# Designing an antibody against the ASCH domain-containing protein from Methanobrevibacter

Target sequence: MINLIKFNKKYYQSIIDGIKTQTLRTSNKRLLEDEIVKAIFPGTELELKIKITDIGYKQFKYLNEEDAMLEGYDSLDELKKDLLSIYPRLDNFDRLYYYRFKVVDDNA

Starting antibody Fv, numbered sequentially along each chain: VH: QVQLVQSGAEVKKPGSSVKVSCKASGYDFGFNNIHWVRQAPGQGLEWIGVINTGDDRTAYNQKFKGRATITADKSTSTAYMELSSLRSEDTAVYYCARRGLHNGEDERRPGVWGQGTLVTVSS VL: QIQLTQSPSSLSASVGDRVTITCSASSSSFDMYWYQQKPGKAPKAWIYKTSNLYSGVPSRFSGSGSGTDYTLTISSLQPEDFATYYCQQTYNPQRTFGGGTKVEIK

Predicted starting complex, target first:
């Protein structure tokens, strides 16, 4: 059985284009490094296979411009604004879990 | 600072088992993955398996499935690798390793390896 | 399983030489990782995702490649670079390493 990970459909194009290669989550998804998972986009029939290349965590205050780029945002301010709109109680000391990934071919 | 400290060298007879420990410090042990890799004398590196220390999910190199058992003890921040039915070709240095985990500014810090544990299997 | 073949298995070189090590995969690996190991010590992560140097790795090192063919290059060999270098693929979850390339002093 292959694990699933959900994304908002607005990220589909940036993921398939290789622009978004990281997702920040407020909960530990308990993934293994190099695991291949199915990315699904609720409200659509879109699916992708992604390989989890890096797993880690950092406090919200330690997000930087590199995180913004990996998340597919133009700036750290835009990333933080969007995260706070999704998680309005998030503060500087809260831990976020990062999962970095790469889209893989179905024949991989 | 992140460290992985392994148990000392062992000498074992064929057919027995060995359990190598890997004590972690300097980070949240219950989150990350720990890999096990071995290196026979004068030989290259061979991946054994991986554990998610938060939920004990494991994956093994198919070659070792059935003989290798990787476990973790969160209360002591220690991972273990047990290899059963030892043969002389299992003589190797066994390493635990984790990939980079960064709570600060430098995302390019390399992952950490333990110092290695020599296991010698001889009759 | 993806098999990795490193070439050469060993080489002798002088300080100042340009050294190139190759890693060929039996099927597409999409990325390659490199490790440096000195005798009696654990391997050190050296290059990730084909071409990216970890912090502390000298800029004389570089990596390149795609598909099945990857290289590690040292532009001007230094005394501290004499070591064994291993490639690793992680694209297939049954992770494999190359057999290593030992770089020795001439």
């Amino acid at each position: 059985m292959i694990n699933l990970i959900k994304f908002n459909k607005k990220y589909y194009q940036s993921i398939i284009d290789g622009i978004k290669t990281q997702t920040l989550r407020t909960s530990n998804k308990r993934l293994l490094e190099d695991e291949i998972v199915k990315a699904i986009f609720p409200g659509t029939e879109l699916e992708l296979k992604i390989k989890i290349t890096d797993i880690g965590y950092k406090q919200f205050k330690y997000l930087n411009e590199e995180d913004a780029m990996l998340e597919g945002y133009d700036s750290l301010d835009e990333l933080k604004k969007d995260l706070l709109s999704i998680y309005p109680r998030l503060d500087n000391f809260d831990r976020l879990y990062y999962y970095r990934f790469k889209v893989v071919d179905d024949n991989a | 600072q992140v460290q992985l400290v392994q148990s000392g060298a062992e000498v074992k007879k064929p057919g027995s088992s060995v359990k190598v420990s890997c004590k972690a410090s300097g980070y949240d042990f219950g989150f990350n993955n720990i890999h096990w890799v071995r290196q026979a004398p004068g030989q290259g590196l061979e991946w054994i398996g991986v554990i998610n220390t938060g939920d004990d999910r494991t994956a093994y190199n198919q070659k070792f499935k059935g003989r290798a058992t990787i476990t973790a003890d969160k209360s002591t921040s220690t991972a273990y690798m047990e290899l059963s039915s030892l043969r002389s070709e299992d003589t190797a240095v066994y390493y635990c390793a984790r990939r980079g985990l960064h709570n600060g500014e430098d995302e390019r810090r390399p992952g950490v390896w333990g110092q290695g544990t020599l296991v010698t299997v001889s009759s | 399983q993806i098999q990795l073949t490193q070439s050469p298995s060993s080489l002798s070189a002088s300080v100042g030489d340009r050294v190139t090590i190759t890693c060929s995969a039996s099927s597409s690996s999409f990325d390659m990782y490199w490790y440096q190991q000195k005798p009696g010590k654990a391997p050190k992560a050296w290059i990730y995702k084909t071409s990216n140097l970890y912090s502390g790795v000298p800029s004389r090192f570089s990596g390149s490649g795609s598909g099945t063919d990857y290289t590690l290059t040292i532009s001007s060999l230094q005394p501290e670079d004499f070591a064994t270098y291993y490639c690793q693929q992680t694209y297939n979850p049954q992770r494999t390493f190359g057999g290593g390339t030992k770089v020795e002093i001439k």

All structures and outcomes here are computed predictions, plausible but untested by experiment.

## The heavy chain around target Leu32 and Glu33

What happens on mutating heavy-chain tyrosine 27 to histidine and asparagine 33 to proline, plus light-chain phenylalanine 30 to asparagine? Tyr27 grazes target Tyr57, Asn33 lies against target Leu32 and Glu33, and Phe30 meets target Lys102.

The step is predicted to weaken binding, with no reliable pose. Proline cannot reproduce asparagine's hydrogen bond to the target Glu33 backbone, which may contribute.

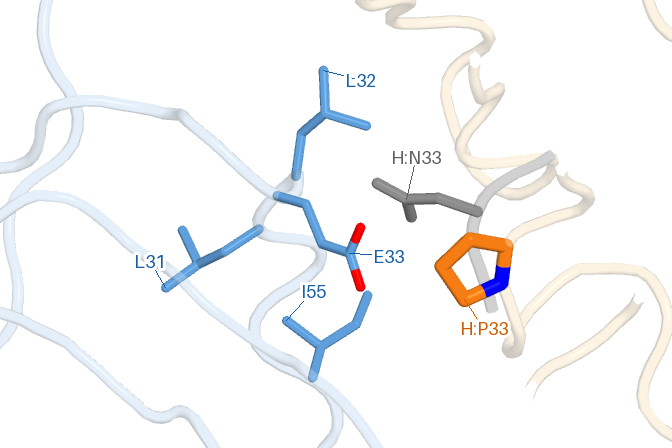
Heavy-chain asparagine 33 (old side chain, gray) to proline (new, orange), near target Leu32 and Glu33 (blue). Each close-up shows one of several predicted models, with close polar atoms joined by dashes; only those that persist from model to model count as bonds in the text.

How about heavy-chain asparagine 33 to isoleucine, histidine 35 to lysine and leucine 101 to valine, with light-chain aspartate 31 to alanine? Asn33 and His35 hydrogen-bond to target Glu33, Leu101 brushes target Tyr98, and Asp31 pairs with target Lys102.

This is a poorer predicted binder than the start. Its placement is uncertain, but removing polar partners plausibly leaves the target's charges less well satisfied.

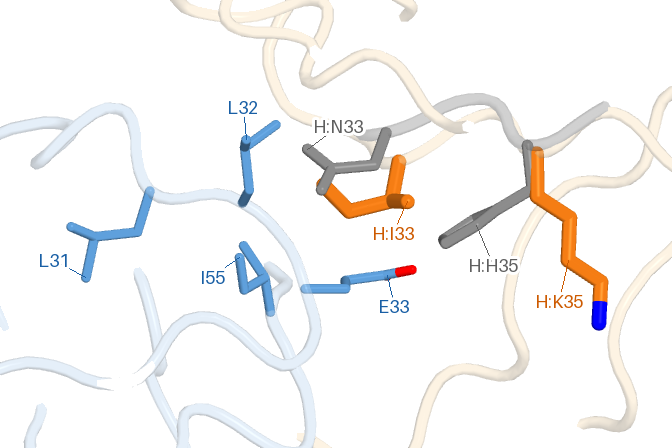
Heavy-chain asparagine 33 to isoleucine and histidine 35 to lysine, overlaid near target Leu32 and Glu33.

What comes of heavy-chain phenylalanine 31 to glycine, asparagine 33 to phenylalanine and arginine 57 to glutamate, with light-chain tyrosine 91 to leucine? Phe31 rests on target Tyr57 and Tyr97, Asn33 on target Glu33, and Tyr91 on target Lys51 and Val104. Arg57 forms a salt bridge with target Glu35.

The combination is expected to reduce affinity. No clear pose emerges; one possible cause is repulsion between the new glutamate and target Glu35.

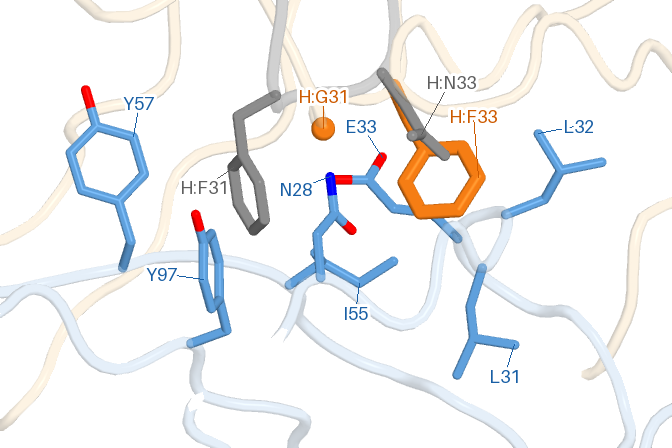
Heavy-chain asparagine 33 to phenylalanine and phenylalanine 31 to glycine, overlaid near target Glu33, Tyr57 and Tyr97.

What of heavy-chain arginine 57 to tyrosine, glutamate 107 to aspartate and arginine 108 to asparagine, with light-chain phenylalanine 30 to aspartate? Arg57 touches target Arg30, Leu32 and Glu35, Glu107 pairs with target Arg100, Arg108 has no steady partner, and Phe30 leans on target Lys102.

This step is predicted to strengthen binding and becomes the template for further mutations. Heavy-chain Tyr57 lies along target Arg30 to Leu32 and hydrogen-bonds to target Asn3 and Glu35. Heavy-chain Asp107 pairs with target Lys58, and light-chain Asp30 with target Lys51 and Lys102. Broader packing and matched charges probably share the credit.

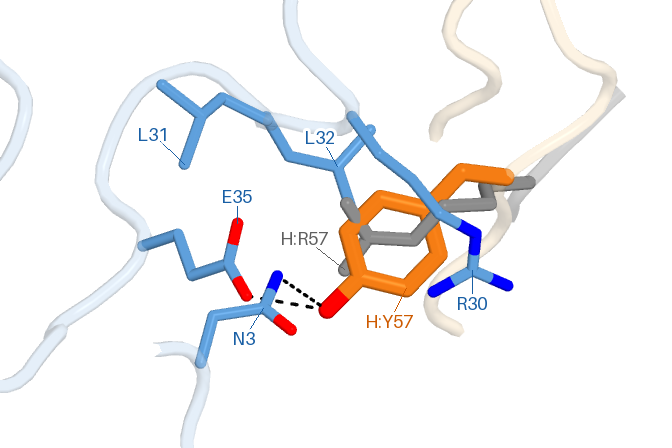
Heavy-chain arginine 57 to tyrosine, among target Asn3, Arg30, Leu32 and Glu35.

## The patch around target Asn28 and Tyr57

How does the template respond to heavy-chain asparagine 33 to isoleucine, glycine 54 to leucine and tyrosine 57 to aspartate? Asn33 bonds to the target Glu33 backbone, Gly54 skims target Asn28, and Tyr57 covers target Leu32 and Glu35.

The mutations are predicted to destabilize the complex severely, leaving its geometry unclear. Aspartate would sacrifice the ring's packing and bring a like charge toward target Glu35.

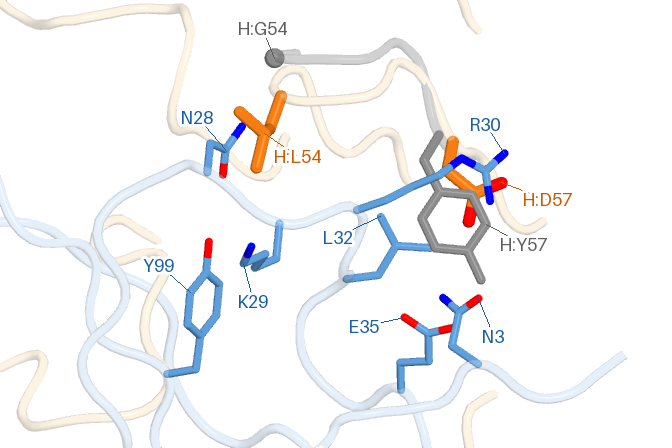
Heavy-chain tyrosine 57 to aspartate and glycine 54 to leucine, overlaid near target Asn28, Arg30 and Glu35.

What follows from heavy-chain aspartate 28 to threonine and phenylalanine 31 to arginine, with light-chain tyrosine 91 to lysine? Asp28 pairs with target Arg95, Phe31 contacts target Tyr57, Arg95 and Tyr97, and Tyr91 meets target Val104 and Ala108.

The result is a much poorer predicted binder, without a dependable pose. Removing an acid while adding positive charge near target Arg95 may be costly.

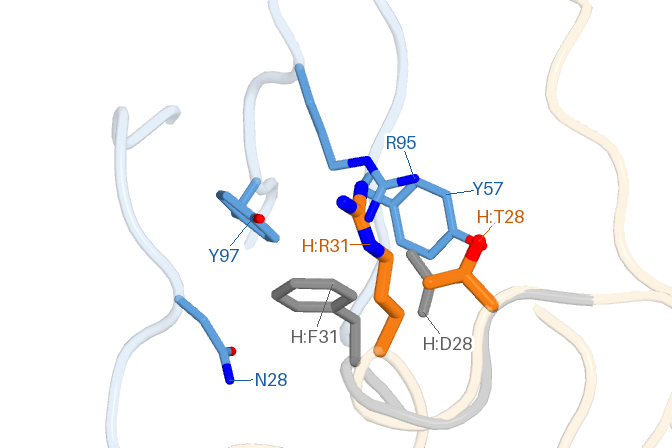
Heavy-chain phenylalanine 31 to arginine and aspartate 28 to threonine, overlaid near target Tyr57 and Arg95.

And heavy-chain phenylalanine 31 to arginine, glycine 54 to phenylalanine and asparagine 108 to arginine? Phe31 covers target Asn28, Tyr57 and Tyr97, Gly54 hardly reaches target Asn28, and Asn108 makes no lasting contact.

This set is expected to enhance affinity and becomes the template. In a shifted pose, heavy-chain Phe54 takes over the patch of target Asn28, Tyr57 and Tyr97. Heavy-chain Arg31 bonds to the target Tyr57 backbone and Arg108 grazes target Glu66, while the salt bridge to target Arg95 disappears. The new ring may compensate for the one removed, which the previous step left unreplaced.

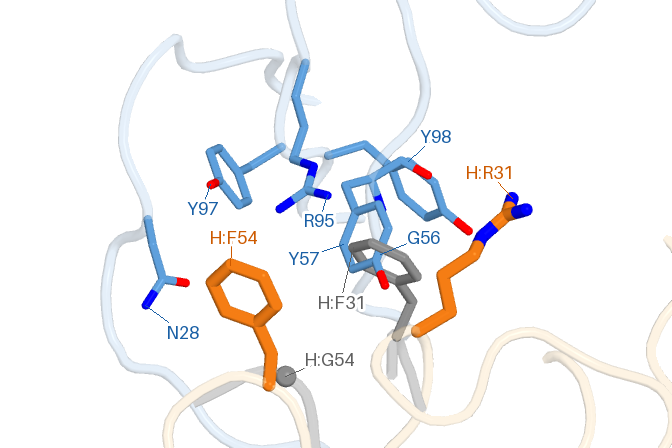
Heavy-chain phenylalanine 31 to arginine and glycine 54 to phenylalanine, overlaid near target Asn28, Tyr57 and Tyr97.

## Both chains along target Leu32 to Ile36

What results from heavy-chain tyrosine 57 to glutamine and threonine 58 to isoleucine, with light-chain tyrosine 91 to glutamate? Tyr57 spans target Arg30 to Leu32, Thr58 brushes target Leu32, and Tyr91 now rests on target Ile36.

They are predicted to diminish binding sharply. The pose moves: heavy-chain Gln57 misses target Leu31, Ile58 adds no packing, and light-chain Glu91 finds no steady partner. Flexible polar side chains seem poor substitutes for rings on these hydrophobic surfaces.

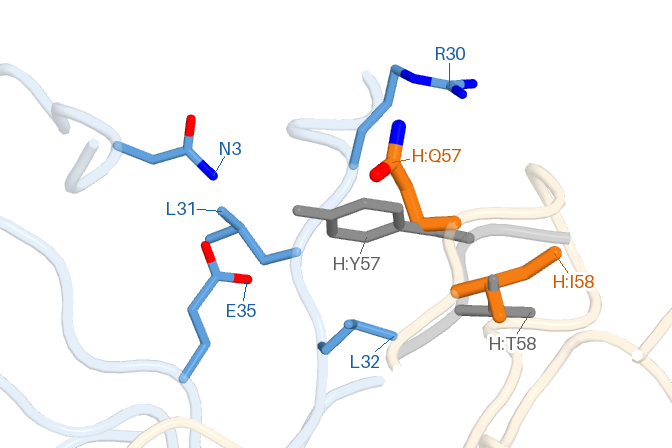
Heavy-chain tyrosine 57 to glutamine and threonine 58 to isoleucine, beside target Arg30, Leu31 and Leu32.

What about heavy-chain asparagine 32 to serine, tyrosine 57 to aspartate and glutamate 105 to histidine, with light-chain tyrosine 91 to phenylalanine? Asn32 skims target Glu33 and Glu105 has no regular partner, while Tyr57 covers target Leu32 and Tyr91 target Ile36.

This step is expected to reduce affinity greatly, and the model cannot settle on a pose. Aspartate at heavy-chain 57 is again a suspect, though it is not tested alone.

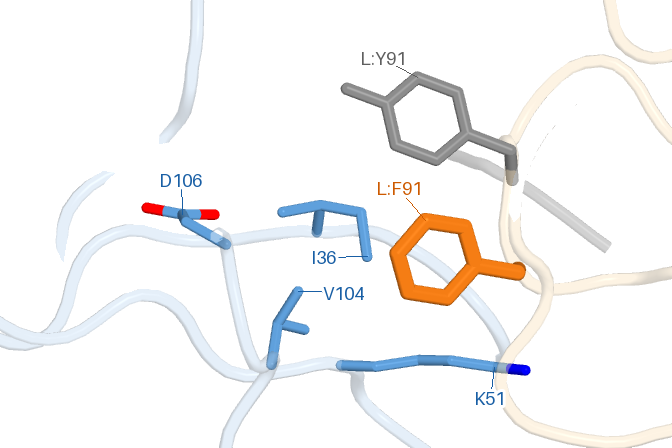
Light-chain tyrosine 91 to phenylalanine, near target Ile36, Lys51 and Val104.

Where does heavy-chain glutamate 105 to tyrosine lead, alongside light-chain threonine 90 to alanine and asparagine 92 to serine? Glu105 is unengaged, Thr90 hydrogen-bonds to target Asp34 and Lys51, and Asn92 to the target backbone at Asp34 and Ile36.

It yields a far poorer predicted binder of uncertain placement. The smaller light-chain residues probably give up side-chain hydrogen bonds that position their loop.

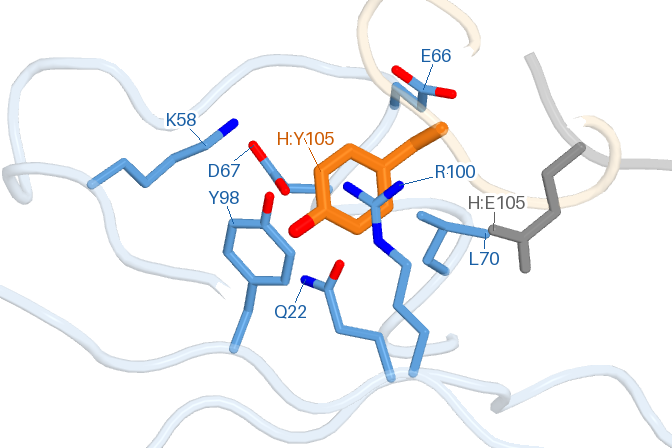
Heavy-chain glutamate 105 to tyrosine, overlaid near target Lys58, Glu66 and Leu70.

What is the effect of heavy-chain arginine 31 to asparagine, alanine 59 to phenylalanine and arginine 108 to histidine, with light-chain threonine 90 to asparagine? Arg31 lies on target Tyr57, Ala59 grazes target Leu32, Arg108 brushes target Glu66, and Thr90 bonds to target Asp34 and Lys51.

Together they are predicted to weaken binding markedly. Heavy-chain Asn31 keeps the backbone bond to target Tyr57 but loses the packing, and light-chain Asn90 lacks the side-chain bond to target Lys51. These modest losses do not fully explain the drop.

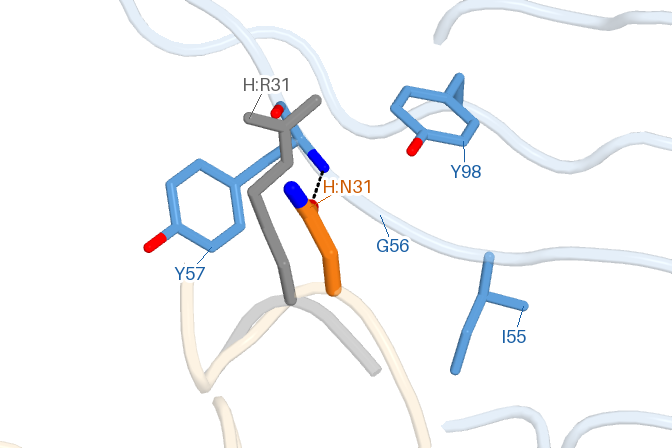
Heavy-chain arginine 31 to asparagine, beside target Gly56 and Tyr57.

## The acidic center at target Glu33 and Asp34

How does the design fare with heavy-chain arginine 99 to tyrosine and arginine 109 to tyrosine, plus light-chain aspartate 30 to serine and threonine 90 to arginine? Arg99 bridges target Glu33 and Asp34, Arg109 bonds to target Tyr98, Asp30 pairs with target Lys51 and Lys102, and Thr90 meets target Asp34 and Lys51.

The step is predicted to destabilize the complex greatly. The pose shifts, neither tyrosine holds a contact, light-chain Ser30 only skims the lysines, and Arg90 keeps just a backbone bond. Lost salt bridges are the likely cause.

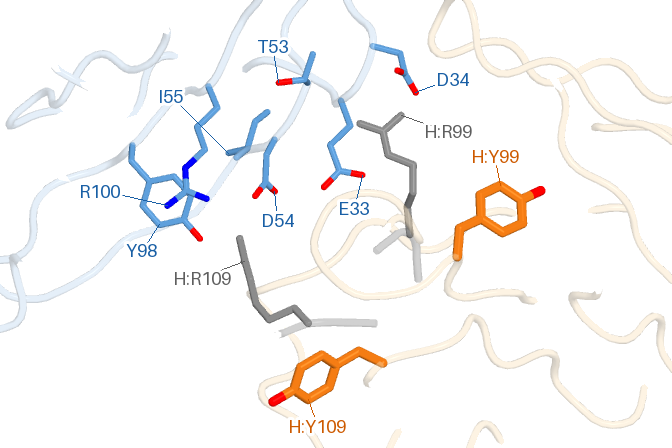
Heavy-chain arginine 99 to tyrosine and arginine 109 to tyrosine, near target Glu33, Asp34 and Tyr98.

What about heavy-chain arginine 99 to methionine and aspartate 106 to histidine, with light-chain tyrosine 91 to isoleucine? Arg99 pairs with the target's central acids, Asp106 sits near the like-charged target Glu66, and Tyr91 touches target Ile36.

This is a much poorer predicted binder, lacking a trustworthy pose. Any relief of repulsion seems outweighed, perhaps because neutral methionine cannot replace arginine's salt bridges.

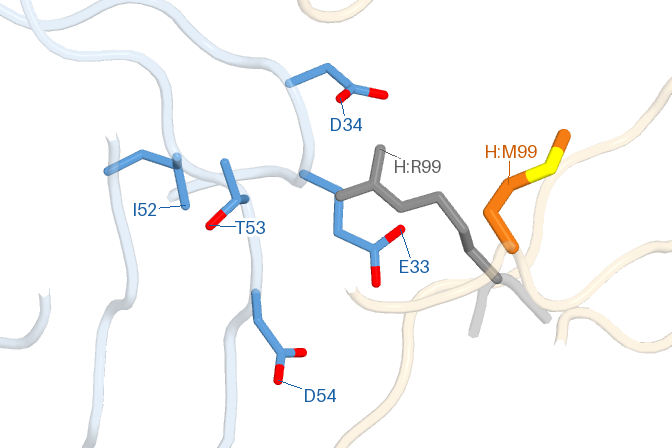
Heavy-chain arginine 99 to methionine, overlaid near target Glu33, Asp34 and Thr53.

What happens with heavy-chain asparagine 33 to phenylalanine and leucine 101 to tyrosine, plus light-chain tyrosine 91 to lysine? The old residues contact target Glu33, Asp54 and Ile36, respectively.

The mutations are predicted to diminish binding substantially. Heavy-chain Phe33 reaches target Leu32, Glu33 and Ile55 but loses the backbone hydrogen bond, and the other replacements make little contact. The added packing apparently fails to repay those losses.

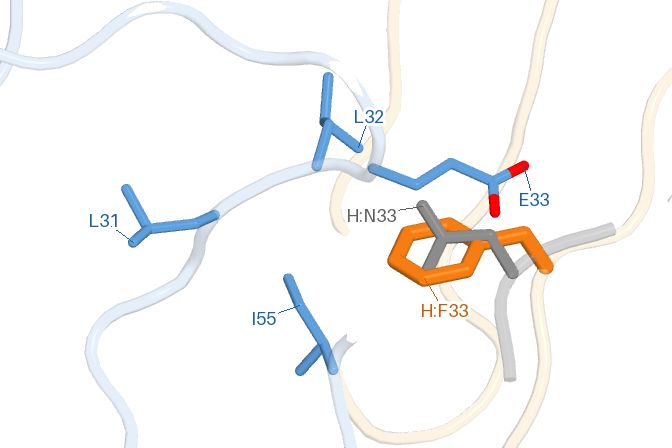
Heavy-chain asparagine 33 to phenylalanine, among target Leu32, Glu33 and Ile55.

## The loops flanking the center

What comes of heavy-chain isoleucine 51 to valine, phenylalanine 54 to tyrosine and aspartate 106 to glycine, with light-chain aspartate 30 to serine? Ile51 grazes target Leu32, Phe54 covers target Asn28, Tyr57 and Tyr97, Asp106 neighbors target Glu66, and Asp30 bridges target Lys51 and Lys102.

The set is expected to reduce affinity steeply. With the pose unresolved, the cause is open, but serine would again remove the charge facing those lysines.

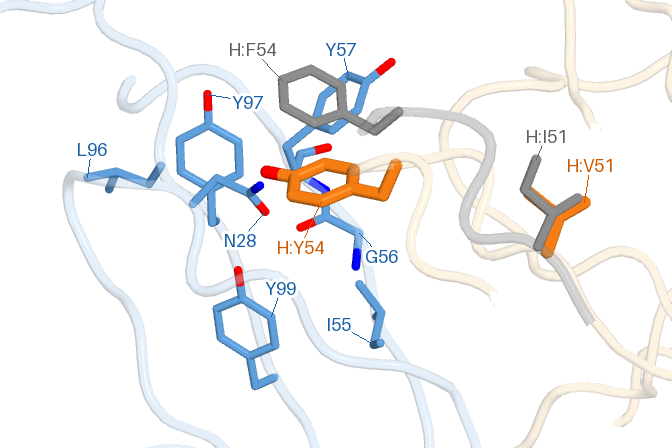
Heavy-chain phenylalanine 54 to tyrosine and isoleucine 51 to valine, overlaid near target Asn28, Tyr57 and Tyr97.

How about heavy-chain asparagine 33 to methionine, phenylalanine 54 to methionine and aspartate 55 to threonine? Asn33 bonds to the target Glu33 backbone, Phe54 meets target Tyr57 and Tyr97, and Asp55 bonds to target Asn28 and Arg30.

A far poorer predicted binder results, with no well-defined docking. Methionine offers neither an amide nor a flat ring, so hydrogen bonding and packing may both suffer.

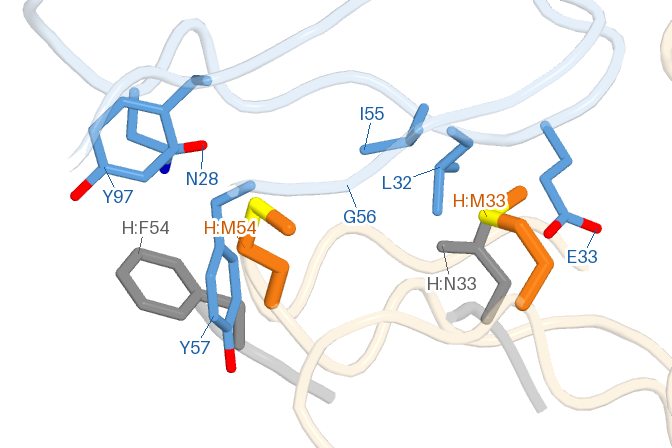
Heavy-chain asparagine 33 to methionine and phenylalanine 54 to methionine, overlaid near target Asn28, Glu33 and Tyr57.

What follows from heavy-chain arginine 31 to glycine, with light-chain proline 93 to alanine and arginine 95 to lysine? Arg31 holds target Tyr57, while Pro93 rests against target Asp34 and light-chain Arg95 pairs with it.

This step is predicted to boost binding and becomes the template. Light-chain Ala93 bonds backbone to backbone with target Asp34, possibly using the amide hydrogen that proline lacks. Light-chain Lys95 keeps the salt bridge and adds a bond to the target Glu33 backbone. Heavy-chain Gly31 touches little and Phe54 leaves the target's tyrosines, but Asp28 regains target Arg95, perhaps because a nearby positive charge is gone.

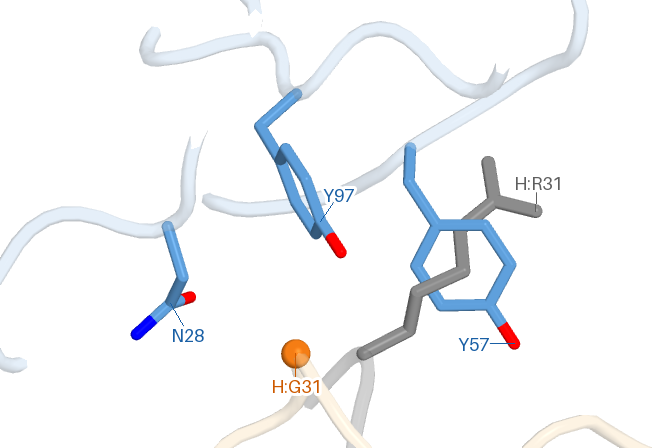
Heavy-chain arginine 31 to glycine, overlaid near target Asn28, Tyr57 and Tyr97.

What of heavy-chain asparagine 52 to methionine and aspartate 106 to phenylalanine, with light-chain tyrosine 91 to leucine? Asn52 hydrogen-bonds to the target backbone at Lys29 and Leu31, Asp106 neighbors target Glu66, and Tyr91 now only brushes target Ile36.

They are predicted to weaken binding greatly. Heavy-chain Met52 meets target Ile55 and Phe106 meets target Glu66, but the asparagine's backbone bonds vanish and heavy-chain Asp28 loses packing. Those losses probably outweigh the new contacts.

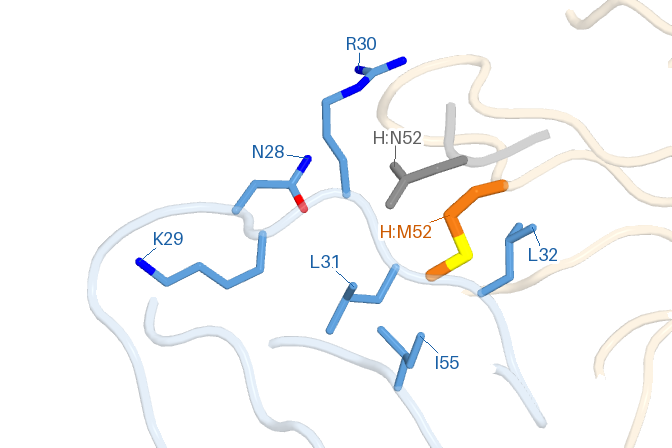
Heavy-chain asparagine 52 to methionine, near target Lys29, Leu31 and Ile55.

## The whole interface

The best design, a far better predicted binder than the start, is: VH: QVQLVQSGAEVKKPGSSVKVSCKASGYDFGGNNIHWVRQAPGQGLEWIGVINTFDDYTAYNQKFKGRATITADKSTSTAYMELSSLRSEDTAVYYCARRGLHNGEDDRRPGVWGQGTLVTVSS VL: QIQLTQSPSSLSASVGDRVTITCSASSSSDDMYWYQQKPGKAPKAWIYKTSNLYSGVPSRFSGSGSGTDYTLTISSLQPEDFATYYCQQTYNAQKTFGGGTKVEIK

It carries forward heavy-chain Gly31, Phe54, Tyr57 and Asp107, and light-chain Asp30, Ala93 and Lys95.

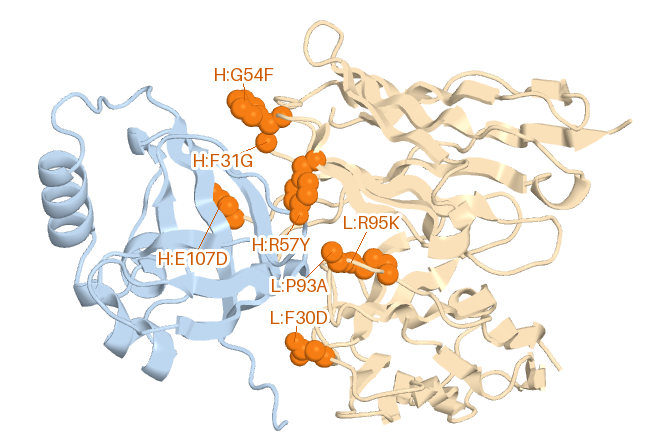
The final complex, with the target pale blue, the binder pale orange and side chains that differ from the start as orange spheres.

The predictions favor positive side chains at heavy-chain 99 and light-chain 95, facing target Glu33 and Asp34. They favor acids at light-chain 30 and 31, facing target Lys51 and Lys102, and at heavy-chain 28, facing target Arg95. Asparagines at heavy-chain 33 and 52 and alanine at light-chain 93 suit the target's exposed backbone. Rings suit heavy-chain 57, over target Arg30 to Leu32, and heavy-chain 54, beside target Asn28.

The predictions disfavor acids at heavy-chain 57, hydrophobic replacements for those asparagines, and neutralizing heavy-chain Arg99 or light-chain Asp30. Every step replacing light-chain Thr90 or Tyr91 also fares worse, whereas heavy-chain 31 accepts very different residues depending on context. Because the mutations always come in groups, each preference remains an inference.